# Substitutions at an antibody interface with a DUF5679 protein

The target is a DUF5679 domain-containing protein from Pseudomonadota: MVMESLPTFTKPASQRWESIPADIRQRLLSNVWCGQCRHETTITNFSGTIKGGDLLLVGKCAECRSDVARVIEGS

The starting binder is an antibody Fv: VH: QVQLVQSGAEVKKPGSSVKVSCKASGGSDSVYFISWVRQAPGQGLEYLGWILLIMGLAKYNEKFKGRVTITADKSTSTAYMELSSLRSEDTAVYYCAREEEGYDTDEEYDYWGQGTMVTVSS VL: DVVMTQSPLSLPVTLGQPASISCRSSQSLLASDGYYYLYWFQQRPGQSPRRLIYKLSNRDSGVPDRFSGSGSGTDFTLKISRVEAEDVGVYYCMQEIKLLATFGQGTKLEIK

Folding the sequences together gives this model.
């Protein structure tokens, strides 16, 4: 059995992410643009950090495993 | 402990380009950004842009759109800033910087390179 | 673009006396997480900048407690309770509420 790493969030990013309702979080994870696939995809194995007052998720496309990112505006 | 080491000073002619490197060392592998800031002699700090190293995603200050290019080589943990069509007013010290958030603490950390003097003269 | 305006631009201070530097932003620096994305930097003569304060009022590690940041809305203040000789330099406020940061003009602190 292969164990995948848990998502890694900085403390400020974790706080921001957990303040978002669960149904909205699910939608935010499933409509991430993948430049390689050229359509929306689900982000997996993602990390969270704050950049420019915004929550940034960085992870992998569920389909092609290329790097994808999502900005969630905080202002 | 993160350290940022920049390439050496450069003297350039107007109309040419310069490429400054910033090598990060000592940190654990994580999602992080390298920012570029410049300072003309006797002047204040001016933000140029940043790059997310792992993806090569960069954002630029609109003032420098079309002249600044920020790139990265994640295999060597090195960011690059290239400024083209140099003018005398581009004479400045160019800094790279990294901020780092804590994972299990509220502490945040700030790291700066030593600066790279770029002189543009005929 | 978020414009950051500092005052004063030149600040002569007697050793041991307090100093206060103001910074005003052209828009709110408050994010939905309740933090102000306002930062203060010190640049001593001939050195790289060093961050003193992050997110309004949090001191970076190794920054003496005589430095404090405060403010709300668009008005922010850096205070030094008792100025020491090592505090000579230029102080900058910076916003990072947007993906691209901007700096204030700088305040040169000198011992008179």
């Amino acid at each position: 059995m292969v164990m995948e790493s848990l998502p890694t969030f900085t403390k400020p990013a974790s706080q921001r992410w957990e303040s978002i309702p669960a149904d909205i979080r699910q939608r935010l994870l499933s409509n991430v643009w993948c430049g390689q696939c050229r359509h929306e995809t689900t982000i997996t194995n993602f990390s969270g950090t704050i950049k420019g007052g915004d929550l940034l998720l960085v992870g992998k496309c569920a389909e092609c495993r290329s790097d994808v990112a999502r900005v969630i505006e905080g202002s | 402990q993160v350290q940022l080491v920049q390439s050496g000073a450069e003297v350039k002619k107007p109309g040419s380009s310069v490429k400054v490197s910033c090598k990060a060392s000592g940190g654990s592998d994580s999602v992080y950004f390298i920012s570029w800031v410049r300072q003309a002699p006797g002047q204040g700090l001016e933000y140029l842009g940043w790059i997310l190293l792992i993806m090569g995603l960069a954002k630029y200050n609109e003032k420098f759109k079309g002249r600044v290019t920020i790139t990265a080589d994640k295999s060597t943990s090195t960011a690059y800033m290239e400024l083209s069509s140099l003018r005398s007013e581009d004479t400045a010290v160019y800094y790279c910087a990294r901020e780092e958030e804590g994972y299990d603490t509220d502490e945040e950390y700030d790291y700066w390179g030593q600066g790279t003097m770029v002189t543009v003269s005929s | 673009d978020v414009v950051m305006t500092q005052s004063p631009l030149s600040l002569p201070v007697t050793l041991g006396q307090p100093a206060s530097i103001s910074c005003r932003s052209s828009q709110s620096l408050l994010a939905s997480d309740g933090y102000y994305y306002l930062y203060w930097f010190q640049q001593r003569p001939g050195q790289s900048p060093r961050r003193l304060i992050y997110k309004l009022s949090n001191r970076d590690s190794g920054v003496p407690d005589r430095f404090s940041g405060s403010g709300s809305g668009t008005d922010f203040t850096l205070k030094i309770s008792r100025v020491e000789a090592e505090d000579v330099g230029v102080y900058y406020c910076m916003q990072e509420i947007k993906l691209l940061a901007t700096f204030g003009q700088g305040t040169k602190l000198e011992i008179k």

The site spans a β-sheet surface (including T49, K51, L56, V58 and D67–A69), the G52–G53 turn, the T8–T10 loop and the helical residues K11, P12, Q15 and R16. Binder residues carry the prefix VH or VL, and all others belong to the target. Numbering is sequential along each chain. All structures and binding outcomes are computational estimates, and none has been measured. Each mutant is built on and compared with the current lead, initially the starting Fv.

## The sheet face and the T8–K11 segment

Under VH M55K and VH T105D, predicted affinity moves downward. The methionine lies across V58, D67, V68 and A69, whereas the lysine keeps only V58 and sits near the like charge of K60. VH D105 gains a salt bridge to K11, but VH G102 loses its backbone hydrogen bond to that residue. Lost packing and repulsion may outweigh the new charge pairing.

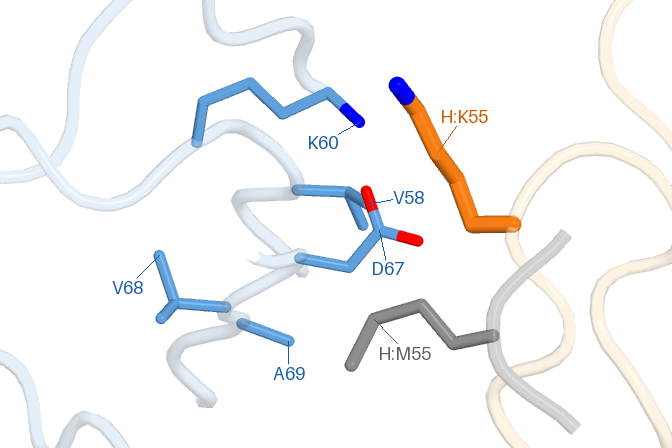
VH M55K is shown near V58, K60 and D67–A69, with the old side chain in gray, the new one in orange and target residues in blue. Here and below, any dashes link polar atoms that lie close in one sampled model; the text follows the consensus of the predictions, so the two can differ.

If VH S35T and VH Y103R are introduced, the Fv is expected to be a looser partner. VH position 35 only grazes K51 in either form. The tyrosine rests against T8, F9 and T10, but the arginine merely brushes them, and neighboring VH E101 and VH G102 lose hydrogen bonds. A flat ring probably fits this loop better than a flexible cation does.

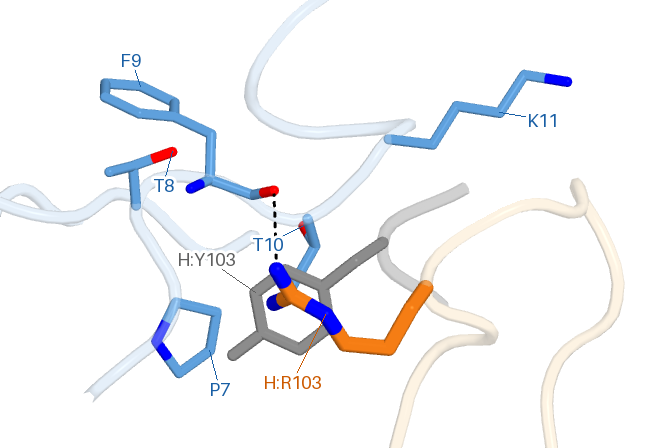
VH Y103R is shown beside target residues P7–K11.

## The surroundings of K51 and R16

With VH E99R and VL Y35D, the modelled hold on the target loosens greatly. Beforehand, the glutamate has no stable contact and the tyrosine only skims Q15. The mutant cannot be placed reliably, so contacts do not explain the result, although an arginine near K51 could be repelled.

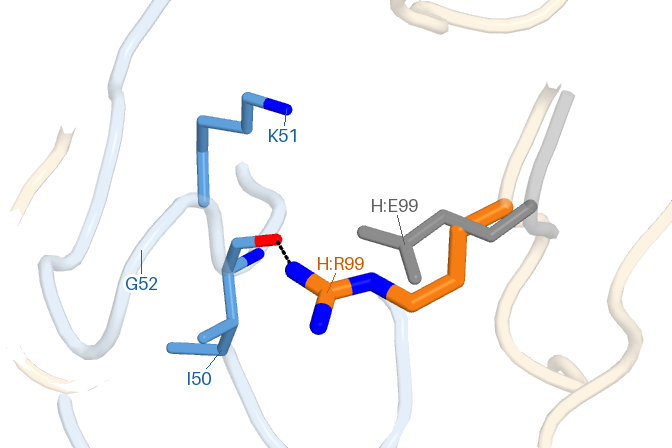
VH E99R is shown with I50, K51 and G52.

The mutant carrying VL D33A and VL K98R is predicted to bind worse and is dropped. The alanine gives up the aspartate's salt bridge to R16, and VL Y37 also loses its hydrogen bond to R16. VL R98 pairs with D54, which apparently does not compensate.

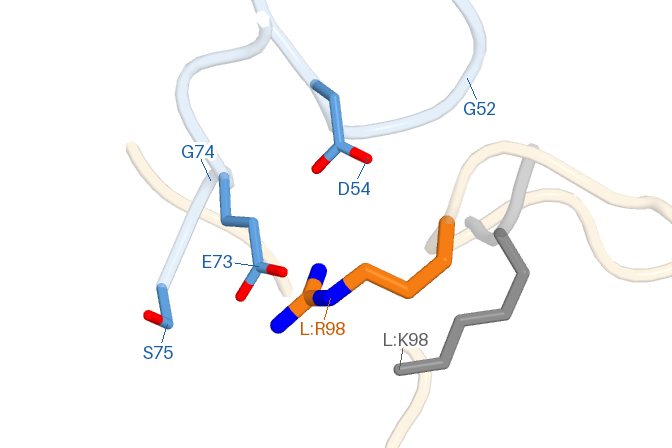
VL K98R is shown near G52, D54 and E73–S75.

VH F33D with VH Y103D, compared with the current lead, produces much looser predicted binding. In the lead, the phenylalanine covers T49, K51 and L56, and the tyrosine covers T8–T10. No dependable pose emerges for the mutant. Small, charged side chains are presumably poor replacements for these broad rings.

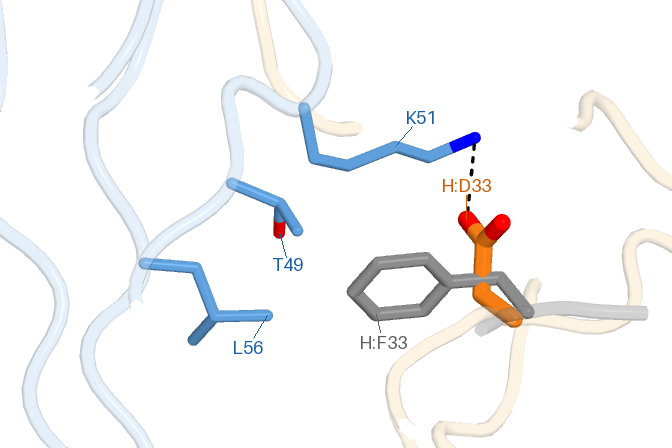
VH F33D is shown facing T49, K51 and L56.

Under VH W50D and VL I97S, computed affinity falls. The aspartate trades the tryptophan's packing against K51 for a salt bridge, and the serine loses the isoleucine's contact with S75. VH F33 and VH E101 also lose interactions with T49. Pairing with the charge of K51 seems insufficient to offset these losses.

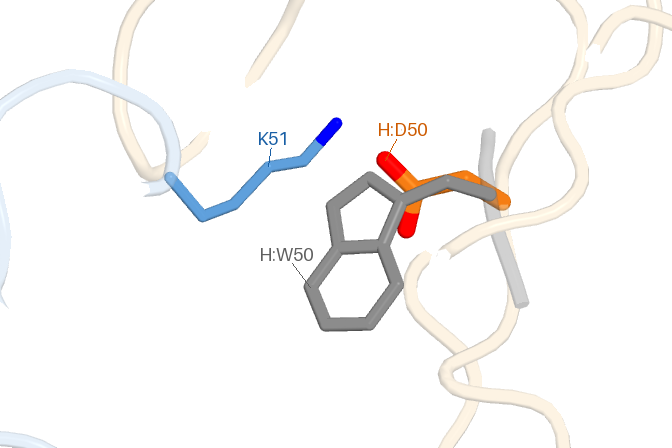
VH W50D is shown next to K51.

## The L56–A69 surface and the K51–G53 segment

If VH M55T and VL E96D are engineered in, the Fv is predicted to be a far tighter partner. Both are carried forward, and this mutant becomes the current lead. The threonine keeps D67 and V68 while releasing V58 and A69, and VH I54 now meets D67. The shorter acid at VL position 96 gives up its salt bridge to K51, gains a hydrogen bond to the G52 backbone and retains its backbone bond with G53. VH E99 takes over the pairing with K51, and VL S32 bonds to the S75 backbone, although VH E101 loses P12 and I50. Smaller side chains may let the loops settle more favorably, but neither substitution can be credited alone.

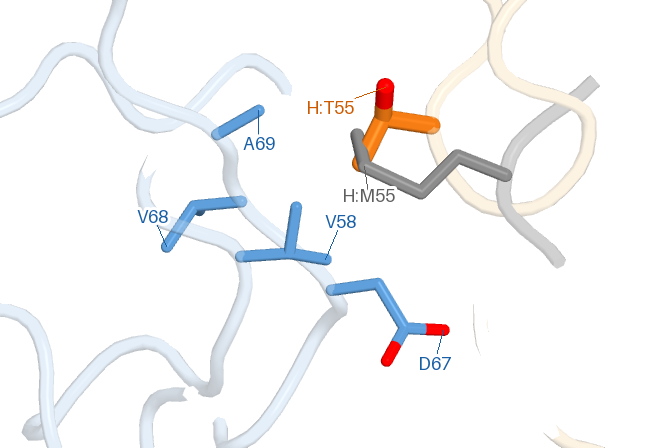
VH M55T is shown against V58 and D67–A69.

With VH F33Q and VH I54R, the predicted hold loosens sharply. The glutamine keeps K51 but loses the ring's contacts with T49 and L56. The arginine adds a salt bridge to D67 and reaches V58, yet also approaches K60. Reduced coverage of the sheet and charge repulsion are both plausible costs.

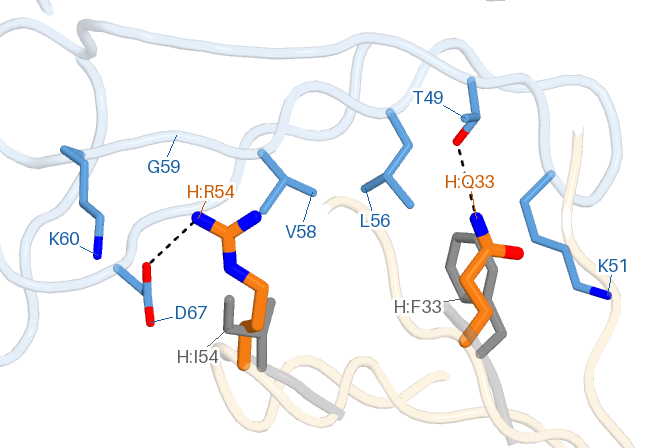
VH I54R and VH F33Q are shown with T49, K51, L56, V58, K60 and D67.

The VH F33D, VH E101N mutant is computed to bind far worse and is set aside. The aspartate forms a salt bridge to K51, but the ring's packing disappears, as does the bridge from VH E99. The asparagine still touches T10 without the glutamate's hydrogen bond. In effect, K51 exchanges one acidic partner for another while the sheet loses aromatic cover.

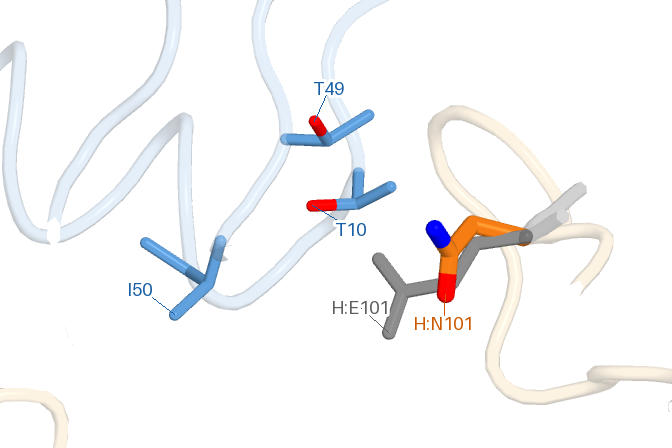
VH E101N is shown near T10, T49 and I50.

Relative to the current lead, VH L52F with VH T55I gives looser modelled binding. The phenylalanine adds L56 to the leucine's contact with V58. The isoleucine keeps D67 but exchanges V68 for A69, and VL S32 loses its bond to S75. These modest changes do not clearly explain the decline.

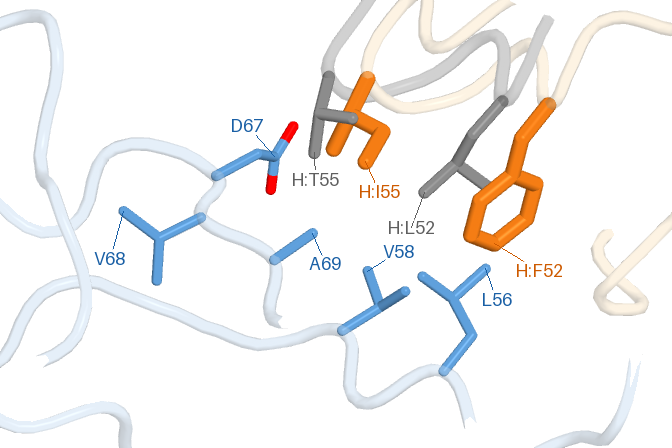
VH T55I and VH L52F are shown with L56, V58 and D67–A69.

Under VH W50T and VH T55N, predicted affinity drops steeply. In the lead, the tryptophan lies against K51 and L56, and the threonine against D67 and V68. The mutant's position is too uncertain for new contacts to be assigned. Removal of the large ring may contribute, as in the earlier mutant containing VH W50D.

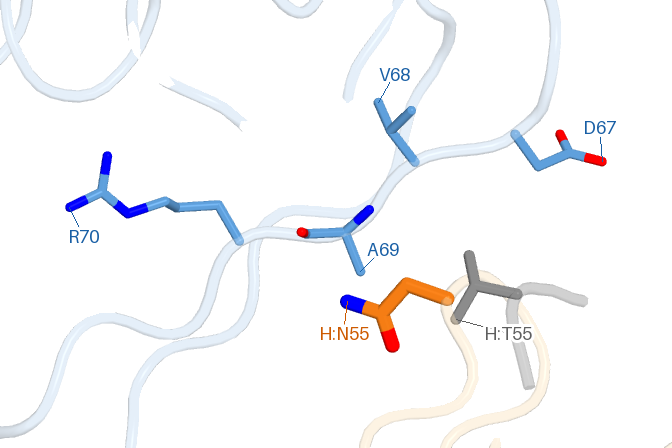
VH T55N is shown near D67–R70, with the mutant laid onto the earlier design's pose.

If VH T55Y and VL D96E are introduced, the target is expected to find the Fv a much looser partner. The restored glutamate recovers its salt bridge to K51, but the tyrosine meets V58 instead of D67 and V68. The Fv shifts, separating VH V31 from V58, VH I54 from D67 and VH Y103 from T8. The tyrosine may be too bulky for the lead's arrangement, though the reversion could also contribute.

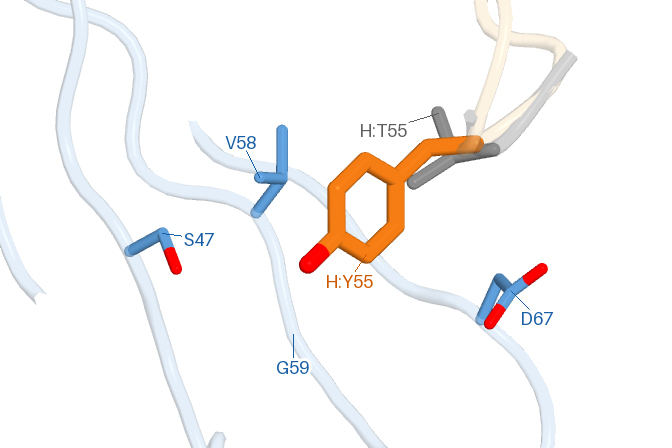
VH T55Y is shown with S47, V58, G59 and D67, with the previous binder laid onto the new pose.

With VH L52D and VL I97R, the computed hold weakens greatly. The pose shifts, and where the leucine touched V58, the aspartate instead hydrogen-bonds to S19. The arginine finds no lasting partner, whereas the isoleucine lightly met G52 and G53. The salt bridge from VH D106 to K11 is also lost. A charge may be poorly tolerated beside nonpolar V58.

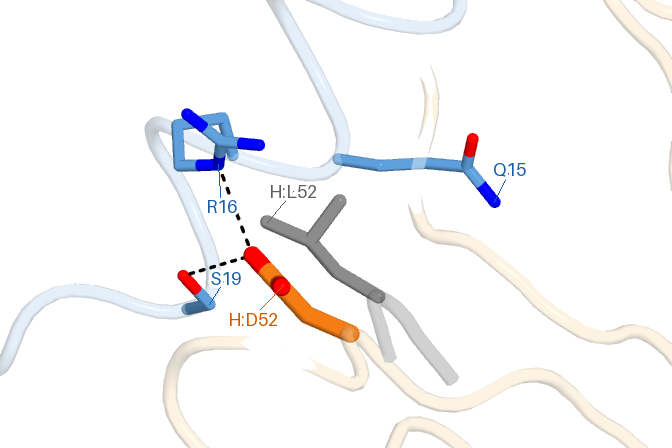
VH L52D is shown near Q15, R16 and S19, with the previous binder laid onto the new pose.

The mutant combining VH I54G and VL K98P is predicted to bind far worse and is discarded. The glycine keeps little of the isoleucine's contact with D67. The proline, like the lysine, hardly reaches G52, but adjacent VL L99 loses its backbone hydrogen bond there. Because glycine frees a backbone and proline restricts it, altered loop shape may add to the lost packing.

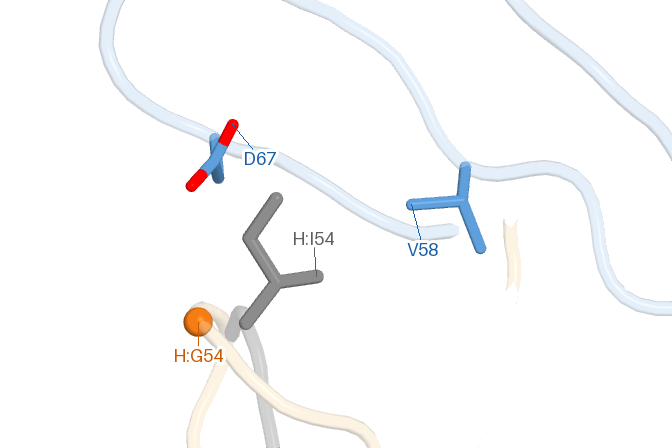
VH I54G is shown beside V58 and D67.

## The T10–R16 segment and G52

VL D33L with VL Y35M, compared with the current lead, produces much looser predicted binding. The leucine touches Q15 in place of the aspartate's contact with P12 and salt bridge to R16. The methionine loses the tyrosine's contact with P12. Farther away, the links from VH E99 to K51 and from VL L99 to G52 disappear. As with VL D33A, the result is consistent with R16 favoring an acidic partner.

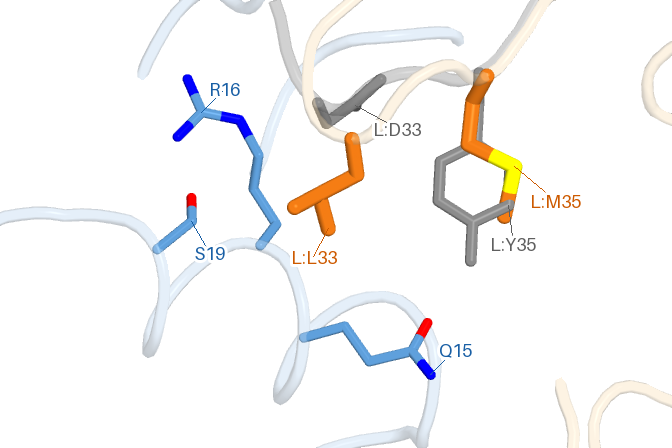
VL D33L and VL Y35M are shown with Q15, R16 and S19, with the previous binder laid onto the new pose.

Under VH E101V and VL L99F, predicted affinity moves upward, and both substitutions join the current lead. The valine loses the glutamate's hydrogen bond to T10 and only grazes T10 and T49. The phenylalanine preserves the leucine's backbone bond with G52. The gains lie elsewhere: VH K59 forms a salt bridge to D54, and VH Y103 hydrogen-bonds to S47. The benefit may therefore be indirect, and it cannot be assigned to either substitution.

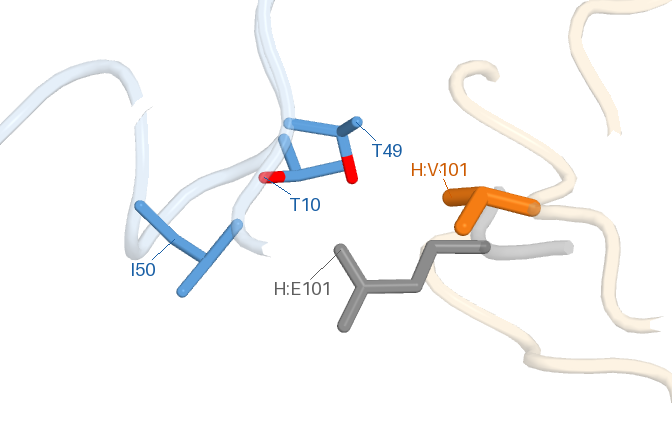
VH E101V is shown near T10, T49 and I50.

## The whole interface

The best design overall carries VH M55T, VH E101V, VL E96D and VL L99F. Its interface is confidently modelled, and it is predicted to bind far better than the starting Fv.

Its sequence is: VH: QVQLVQSGAEVKKPGSSVKVSCKASGGSDSVYFISWVRQAPGQGLEYLGWILLITGLAKYNEKFKGRVTITADKSTSTAYMELSSLRSEDTAVYYCAREEVGYDTDEEYDYWGQGTMVTVSS VL: DVVMTQSPLSLPVTLGQPASISCRSSQSLLASDGYYYLYWFQQRPGQSPRRLIYKLSNRDSGVPDRFSGSGSGTDFTLKISRVEAEDVGVYYCMQDIKFLATFGQGTKLEIK

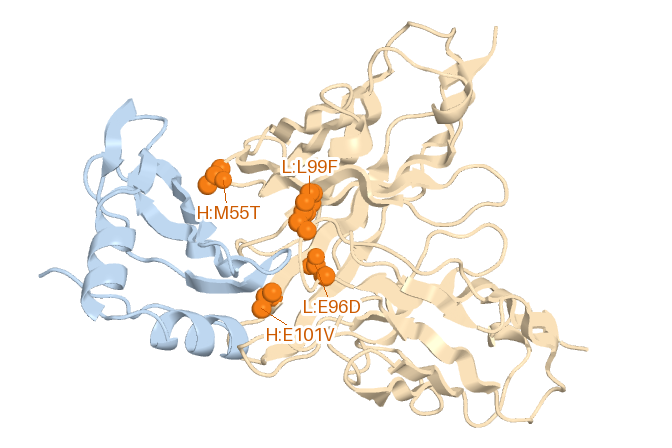
The final complex is shown with the target in pale blue, the binder in pale orange and the side chains that differ from the start as orange spheres.

Because every mutant combines substitutions, preferences at single positions remain inferences. The predictions favor aromatic cover from VH F33 over T49, K51 and L56, from VH W50 against K51, and from VH Y103 along T8–T10, with VL Y35 beside P12. Across V58, D67 and V68, they favor aliphatic VH L52 and VH I54 next to a compact threonine at VH position 55.

Acidic side chains are favored opposite the target's basic residues: VH E99 at K51, VH D106 at K11 and VL D33 at R16. Conversely, VH K59 and VH K74 pair with D54 and D67. The glycine turn is engaged through the G52 backbone by VL D96 and the main chain of VL F99, while VH position 101 need not be acidic.

The predictions disfavor placing positive charge near K60 or K51, adding bulk at VH position 55, putting an acid against V58 and removing the acid that faces R16. They also disfavor giving up an aromatic ring over the sheet, even for a salt bridge to K51.